# Substitutions in a minibinder against a YlbF family regulator

Target, a YlbF family regulator from an Oscillospiraceae bacterium: MNNMENILKKAHELGELLAESTELAEFQEMETAFFSDEDAQAAVAEYEKKSAELSKEMHSTAMTAEKLESFRQKMNENMAELTKNATAKAYLEAKSKFNRIITQVNEIIGYHIRGEEAGGCSGNCSGCSGCH

Starting binder: SVRELRQMVYENMKALRSDPETALEEFPSLMRLLIEAAFEEESPKKAKRIIRLIDAAAEAMVRYLRRNQ

Predicted structure:
């Protein structure tokens, strides 16, 4: 078996393991529940909207004690509202767990592609593919 | 990376005692970094941990500002 044939064989084996993983199965189950639940979808959309608004507010002027307290309260309220919806919470957690696997796979591949001379990555000619 | 964020918060809180001018100057950048990290975090569980770090850093700064103004 030549090297390219072996690479493709390993890629198929990886795909099969991912397809069989409990993390993917859980994500697919929670995804189905999420997209059947308009309240869960609204909860995530509201969380994202308010998070963006809070980020913009933090970019403005110097912080006073009153502004910092208001930011603390708003951030905590925003997260509390999101997590009240169990379907939204479960969906996002399952999605995050599966995405972590994909990220780790990509990091392993990137590590080997860079080799031991990845020190050149400090020059960052085409990006630090393994820097995540 | 929540661990790295926690360390950054700890260093800023510590600096409020030993080098408050530097702590004050760095605080907006630290808060911006934390808020962006919380916003980009897909896991509600991890995002909540980052929000707790924001809360701790802000509480320490509020306490400092009230004491020194």

All structures and outcomes here are computed predictions, not measurements.

## Step 1: R32H and D55V

The template, meaning the best design so far, is initially the starting binder. Its R32, in helix 2, packs against and hydrogen-bonds to target H59, while D55, in helix 3, forms a salt bridge with target R72.

In the R32H/D55V variant, predicted recognition of the target is far poorer than in the template. No reliable pose emerges. Histidine lacks arginine's reach and valine cannot form a salt bridge, so either could be responsible.

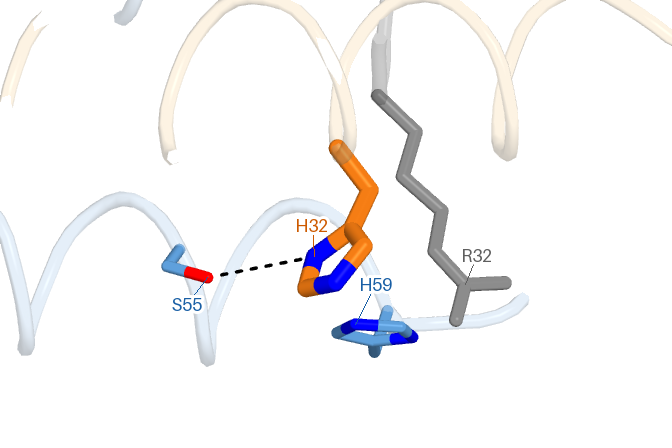
R32H near target S55 and H59, with the old side chain gray, the new one orange and target residues blue. In every panel, a dashed line is a polar contact in that particular model; the text counts only contacts that most of the models share.

## Step 2: K45L and D55E

Binder K45, early in helix 3, lies against target E93 and hydrogen-bonds to it through the backbone. D55 pairs with target R72.

Computed for K45L/D55E: much weaker binding. The binder cannot be placed with confidence. Glutamate keeps the charge but may be too long, while leucine removes a positive charge beside E93.

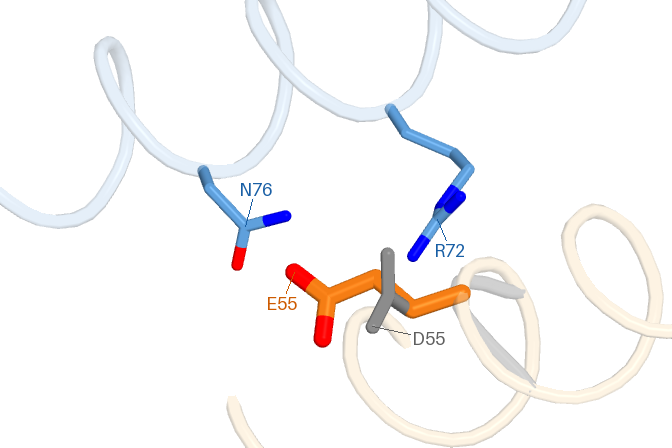
D55E superposed on the template pose, with target R72 and N76.

## Step 3: E59A

Binder E59, in helix 3, rests against target R72 and forms a second salt bridge to it.

With E59A, the predicted affinity rises, and this variant becomes the template. A59 only grazes R72, while binder D55 gains a hydrogen bond to target N76. Removing a competing carboxylate may let D55 settle better between R72 and N76.

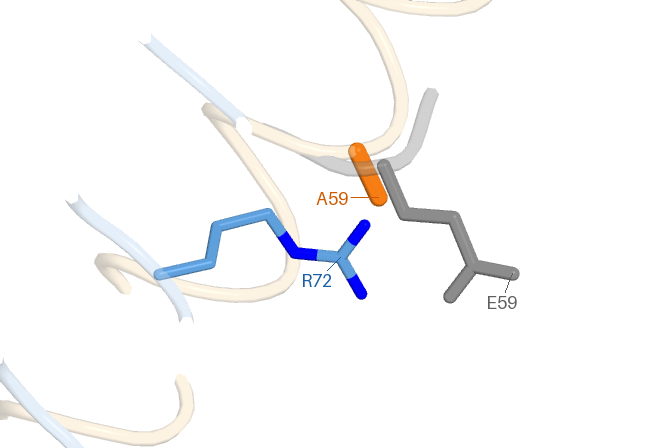
E59A beside target R72.

## Step 4: P28L and R66K

Binder P28, in helix 2, just reaches target M63. R66, late in helix 3, forms a salt bridge with target E69.

In the P28L/R66K variant, predicted recognition is greatly improved, and both substitutions are carried forward. L28 packs on the target loop at M63 and T64, while K66 has no stable contact. Binder R32 gains contact with M63 and hydrogen bonds to the backbone of target M58 and T61, though binder F39 leaves target S51. Leucine plausibly covers the loop better and suits a helix better than proline, but its share of the gain is not isolated.

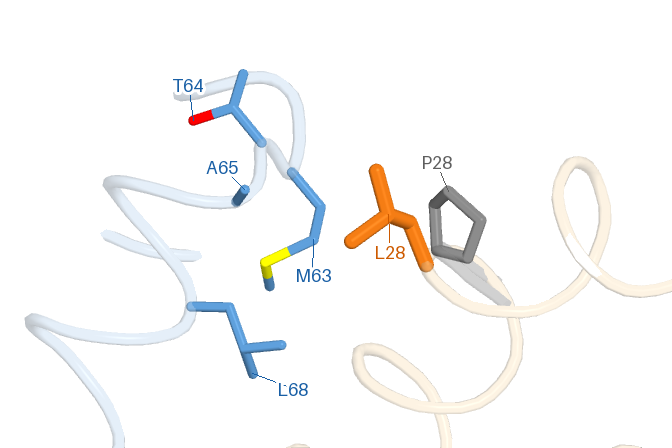
P28L in superposed binders, with target M63, T64, A65 and L68.

## Step 5: L28H and D55K

Binder L28 covers target M63 and T64, and D55 bonds to target R72 and N76.

Computed for L28H/D55K: much weaker binding, with no dependable pose. Lysine would face R72 with a like charge, and histidine would put a polar ring against methionine. Both may contribute.

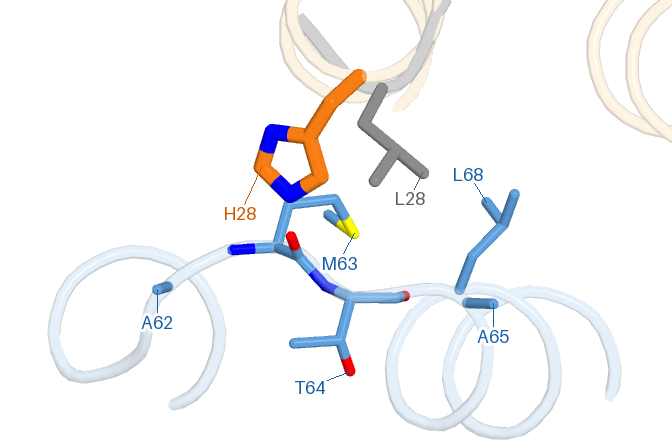
L28H superposed on the template pose, with target A62, M63, T64, A65 and L68.

## Step 6: K46Q and A47W

In helix 3, binder K46 sits near the like-charged target R100, and binder A47 lightly contacts target Y47 and M79.

With K46Q/A47W, the predicted affinity falls sharply. The model finds no convincing pose. Glutamine should ease the repulsion, so crowding by tryptophan is the likelier, though unproven, cause.

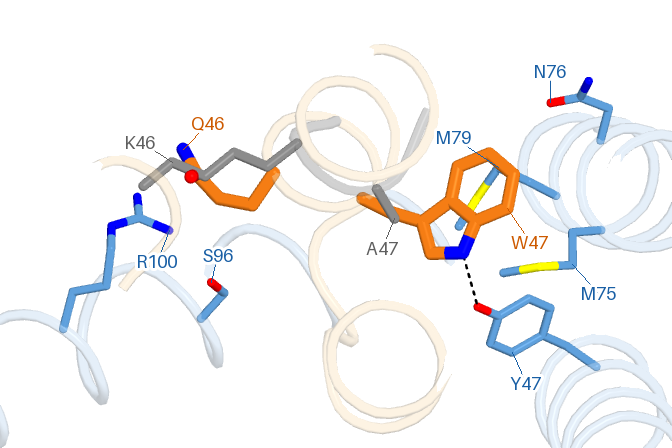
K46Q and A47W, with target Y47, M75, N76, M79, S96 and R100.

## Step 7: L28E and K48R

Binder L28 lies on target M63 and T64, and K48, in helix 3, on target M79.

In the L28E/K48R variant, predicted recognition is far poorer. E28 only brushes M63, and R48 does little more at target M79 and T83. Binder R32 also loses its hydrogen bond to target T61. A carboxylate probably suits the methionine surface poorly, though R48 may share the cost.

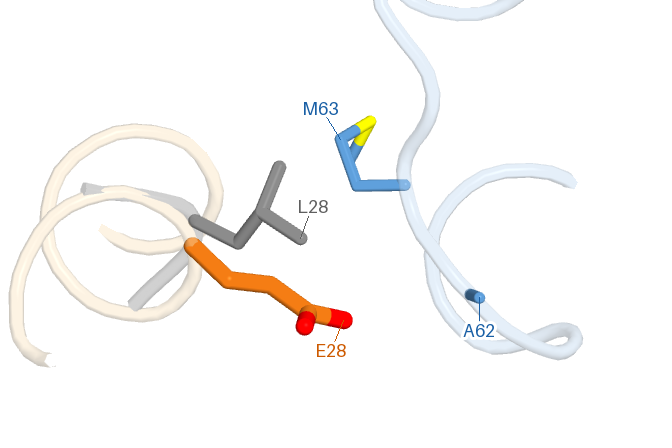
L28E in superposed binders, with target A62 and M63.

## Step 8: F39Y

Binder F39, in helix 2, packs among target L54, S55, M58 and M75.

Computed for F39Y: much weaker binding. The binder adopts a different pose, with Y39 against target N76, M79 and A80 and hydrogen-bonded to the N76 backbone. The added hydroxyl may not fit the largely nonpolar site that the ring occupies in the template.

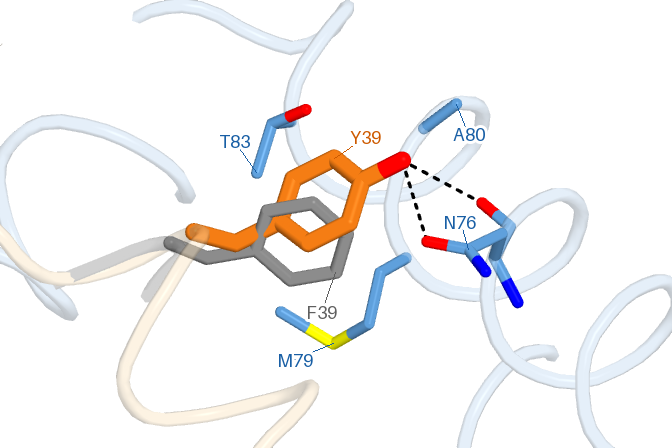
F39Y in superposed binders, with target N76, M79, A80 and T83.

## Step 9: I35M and F39R

Binder I35, in helix 2, contacts target M58, F71 and M75. One turn along, F39 contacts target L54, S55, M58 and M75.

With I35M/F39R, the predicted affinity rises, and the pair enters the template. The pose shifts: M35 packs on target L54 and F71, and R39 on target S51 and A52. Binder M31 and I54 pick up target M58 and M75, respectively, while binder L28 loses target T64. Flexible methionine may fill the hydrophobic patch as arginine moves to its more polar edge, but neither is tested alone.

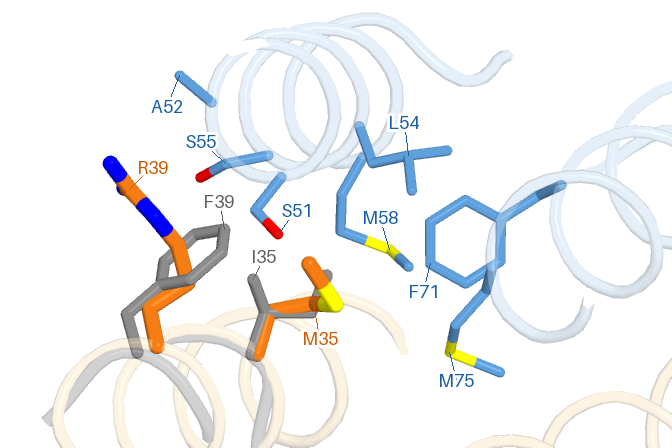
I35M and F39R in superposed binders, with target S51, A52, L54, S55, M58, F71 and M75.

## Step 10: R32Y and R39F

Binder R32 rests on target H59, and R39 on target S51 and A52.

In the R32Y/R39F variant, predicted recognition is far poorer, and no pose is trustworthy. Phenylalanine at 39 is tolerated in earlier templates, which casts suspicion on the rigid ring of Y32, although F39 might also conflict with M35.

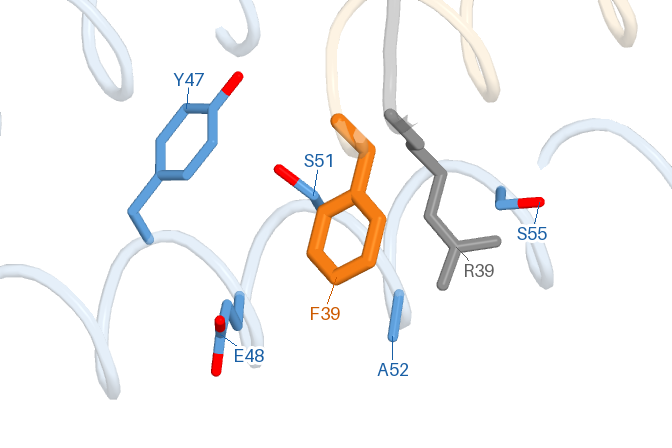
R39F, with target Y47, E48, S51, A52 and S55.

## Step 11: E41S and A59V

Binder E41, in the loop between helices 2 and 3, skims target S96. A59 makes similarly faint contact with target R72.

Computed for E41S/A59V: much weaker binding. V59 packs on R72, and S41 has no lasting contact. Binder S43 and K45 both lose their hydrogen bonds to target E93. Serine may loosen the loop, or valine may crowd R72.

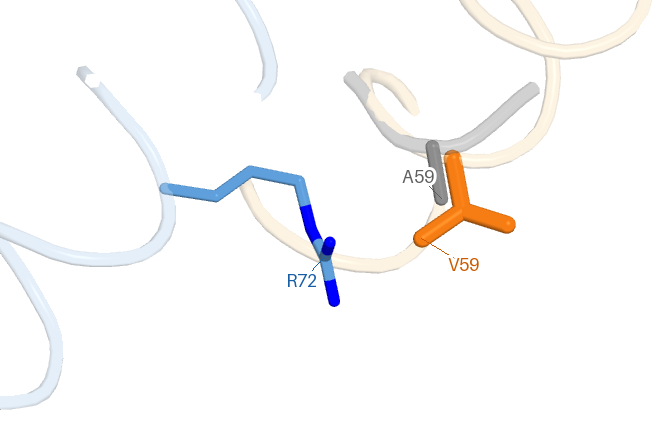
A59V beside target R72.

## Step 12: E42T and V62E

Binder E42, in the same loop, packs on target S96 and hydrogen-bonds to target N99. V62, in helix 3, sits on target A65, L68 and E69.

With E42T/V62E, the predicted affinity falls steeply. The binder takes another pose, where T42 grazes target F27, E31, Y91 and K95, and E62 grazes target L8, K9 and H12. In the template pose, threonine would probably fall short of N99, and glutamate would bring a negative charge beside L68 and E69.

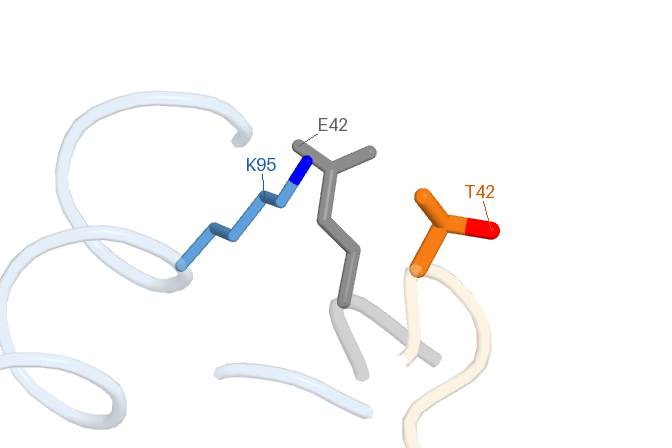
E42T in superposed binders, with target K95.

## Step 13: R32Q and E41Y

Binder R32 lies against target H59, while E41 is in marginal contact with target S96.

In the R32Q/E41Y variant, predicted recognition is far poorer. The model settles on no reliable pose. This echoes the other R32 replacements and suggests a need for arginine's length or charge, but tyrosine could also disturb the loop.

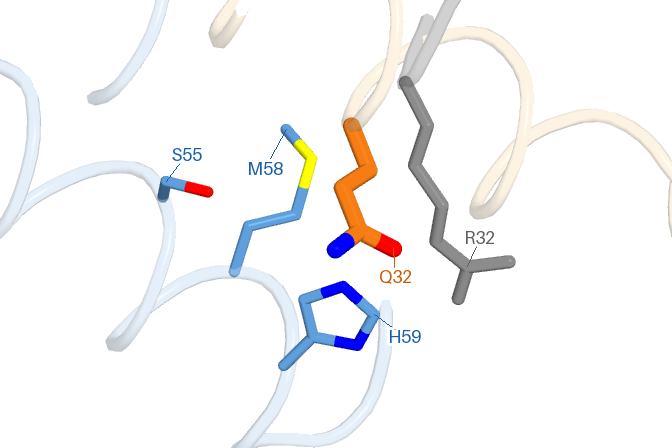
R32Q, with target S55, M58 and H59.

## Step 14: L24W and R39M

Binder L24, in helix 2, only just meets target M63. R39 contacts target S51 and A52.

Computed for L24W/R39M: weaker binding. The pose shifts, with W24 on target A65 and M39 among target S51, L54, S55, M58 and M75. Binder M35 loses L54, M31 loses M58, and R32 leaves target H59. M39 may compete with M35 for one patch, or tryptophan may displace the helix.

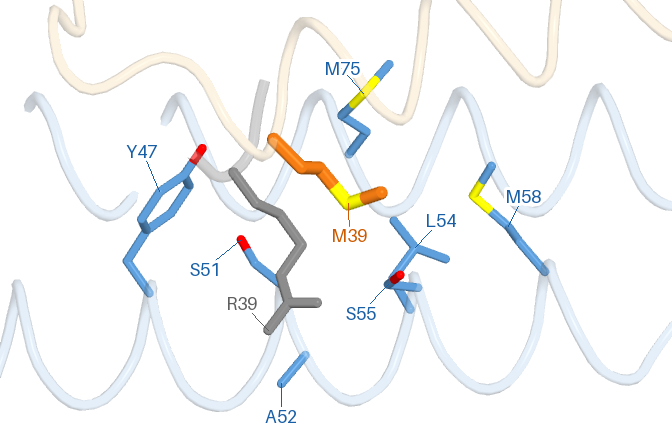
R39M, with target Y47, S51, A52, L54, S55, M58 and M75.

## Step 15: E42N

Binder E42 lies on target S96 and hydrogen-bonds to target N99.

With E42N, the predicted affinity drops greatly, and no confident placement remains. This lone substitution shows that the position matters in the model. Like threonine, asparagine is shorter than glutamate and uncharged, so lost reach, lost charge or both may explain the result.

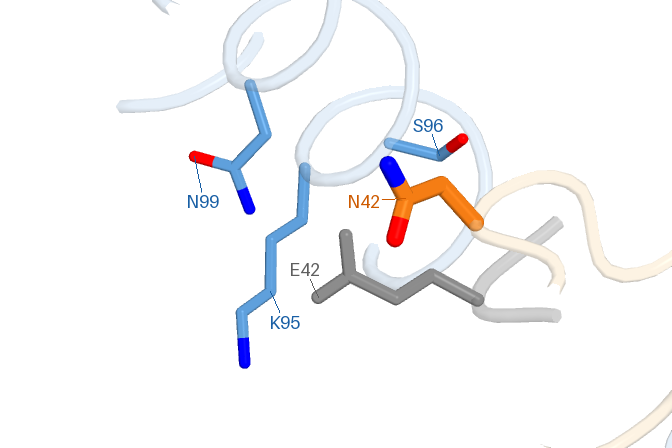
E42N superposed on the template pose, with target K95, S96 and N99.

## Step 16: L28P and D55E

Binder L28 packs on target M63, and D55 bonds to target R72 and N76.

In the L28P/D55E variant, predicted recognition is far poorer, without a credible pose. Proline at 28 allows a pose in the starting binder, whereas both D55E variants lack one. That points toward glutamate's extra length, though losing leucine may also count.

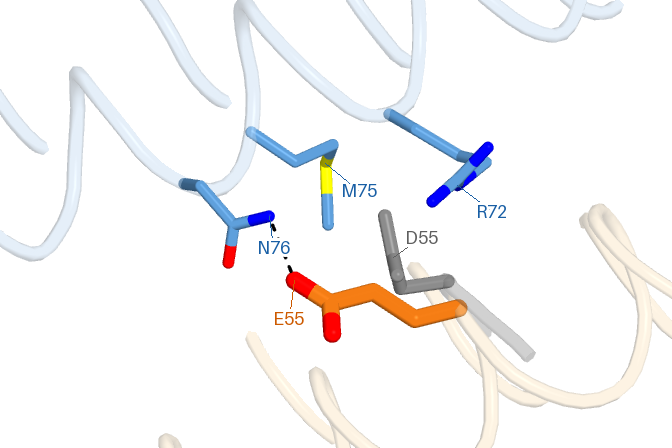
D55E, with target R72, M75 and N76.

## The resulting design

The best design is the step 9 template, carrying P28L, I35M, F39R, E59A and R66K. Its interface is confidently modelled, and its predicted binding is far stronger than at the start.

Final binder: SVRELRQMVYENMKALRSDPETALEEFLSLMRLLMEAAREEESPKKAKRIIRLIDAAAAAMVRYLKRNQ

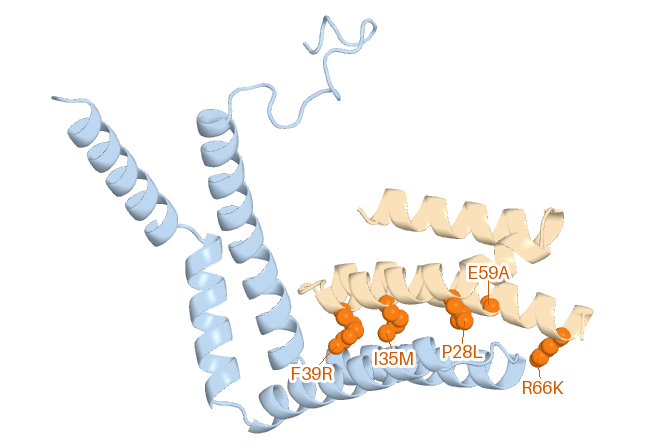
The final complex, with the target pale blue, the binder pale orange and side chains that differ from the start as orange spheres.

## What this target wants

The predictions favor a hydrophobic core, with binder F27, L28, M31, M35, I51, I54, M61 and V62 covering target L54, M58, M63, L68, F71, M75 and M79. Around it, they favor glutamate at binder 42 for target N99, aspartate at 55 for target R72 and N76, arginine at 32 against target H59, and a conformation that lets binder S43 and K45 hydrogen-bond to target E93. Alanine is preferred at binder 59, and arginine at 39 alongside M35.

The clearest substitutions to avoid are E42N and F39Y, each tested alone. Paired substitutions also argue, less directly, against replacing binder R32 or D55, putting polar or charged side chains at 28 or 62, and adding bulk at 47.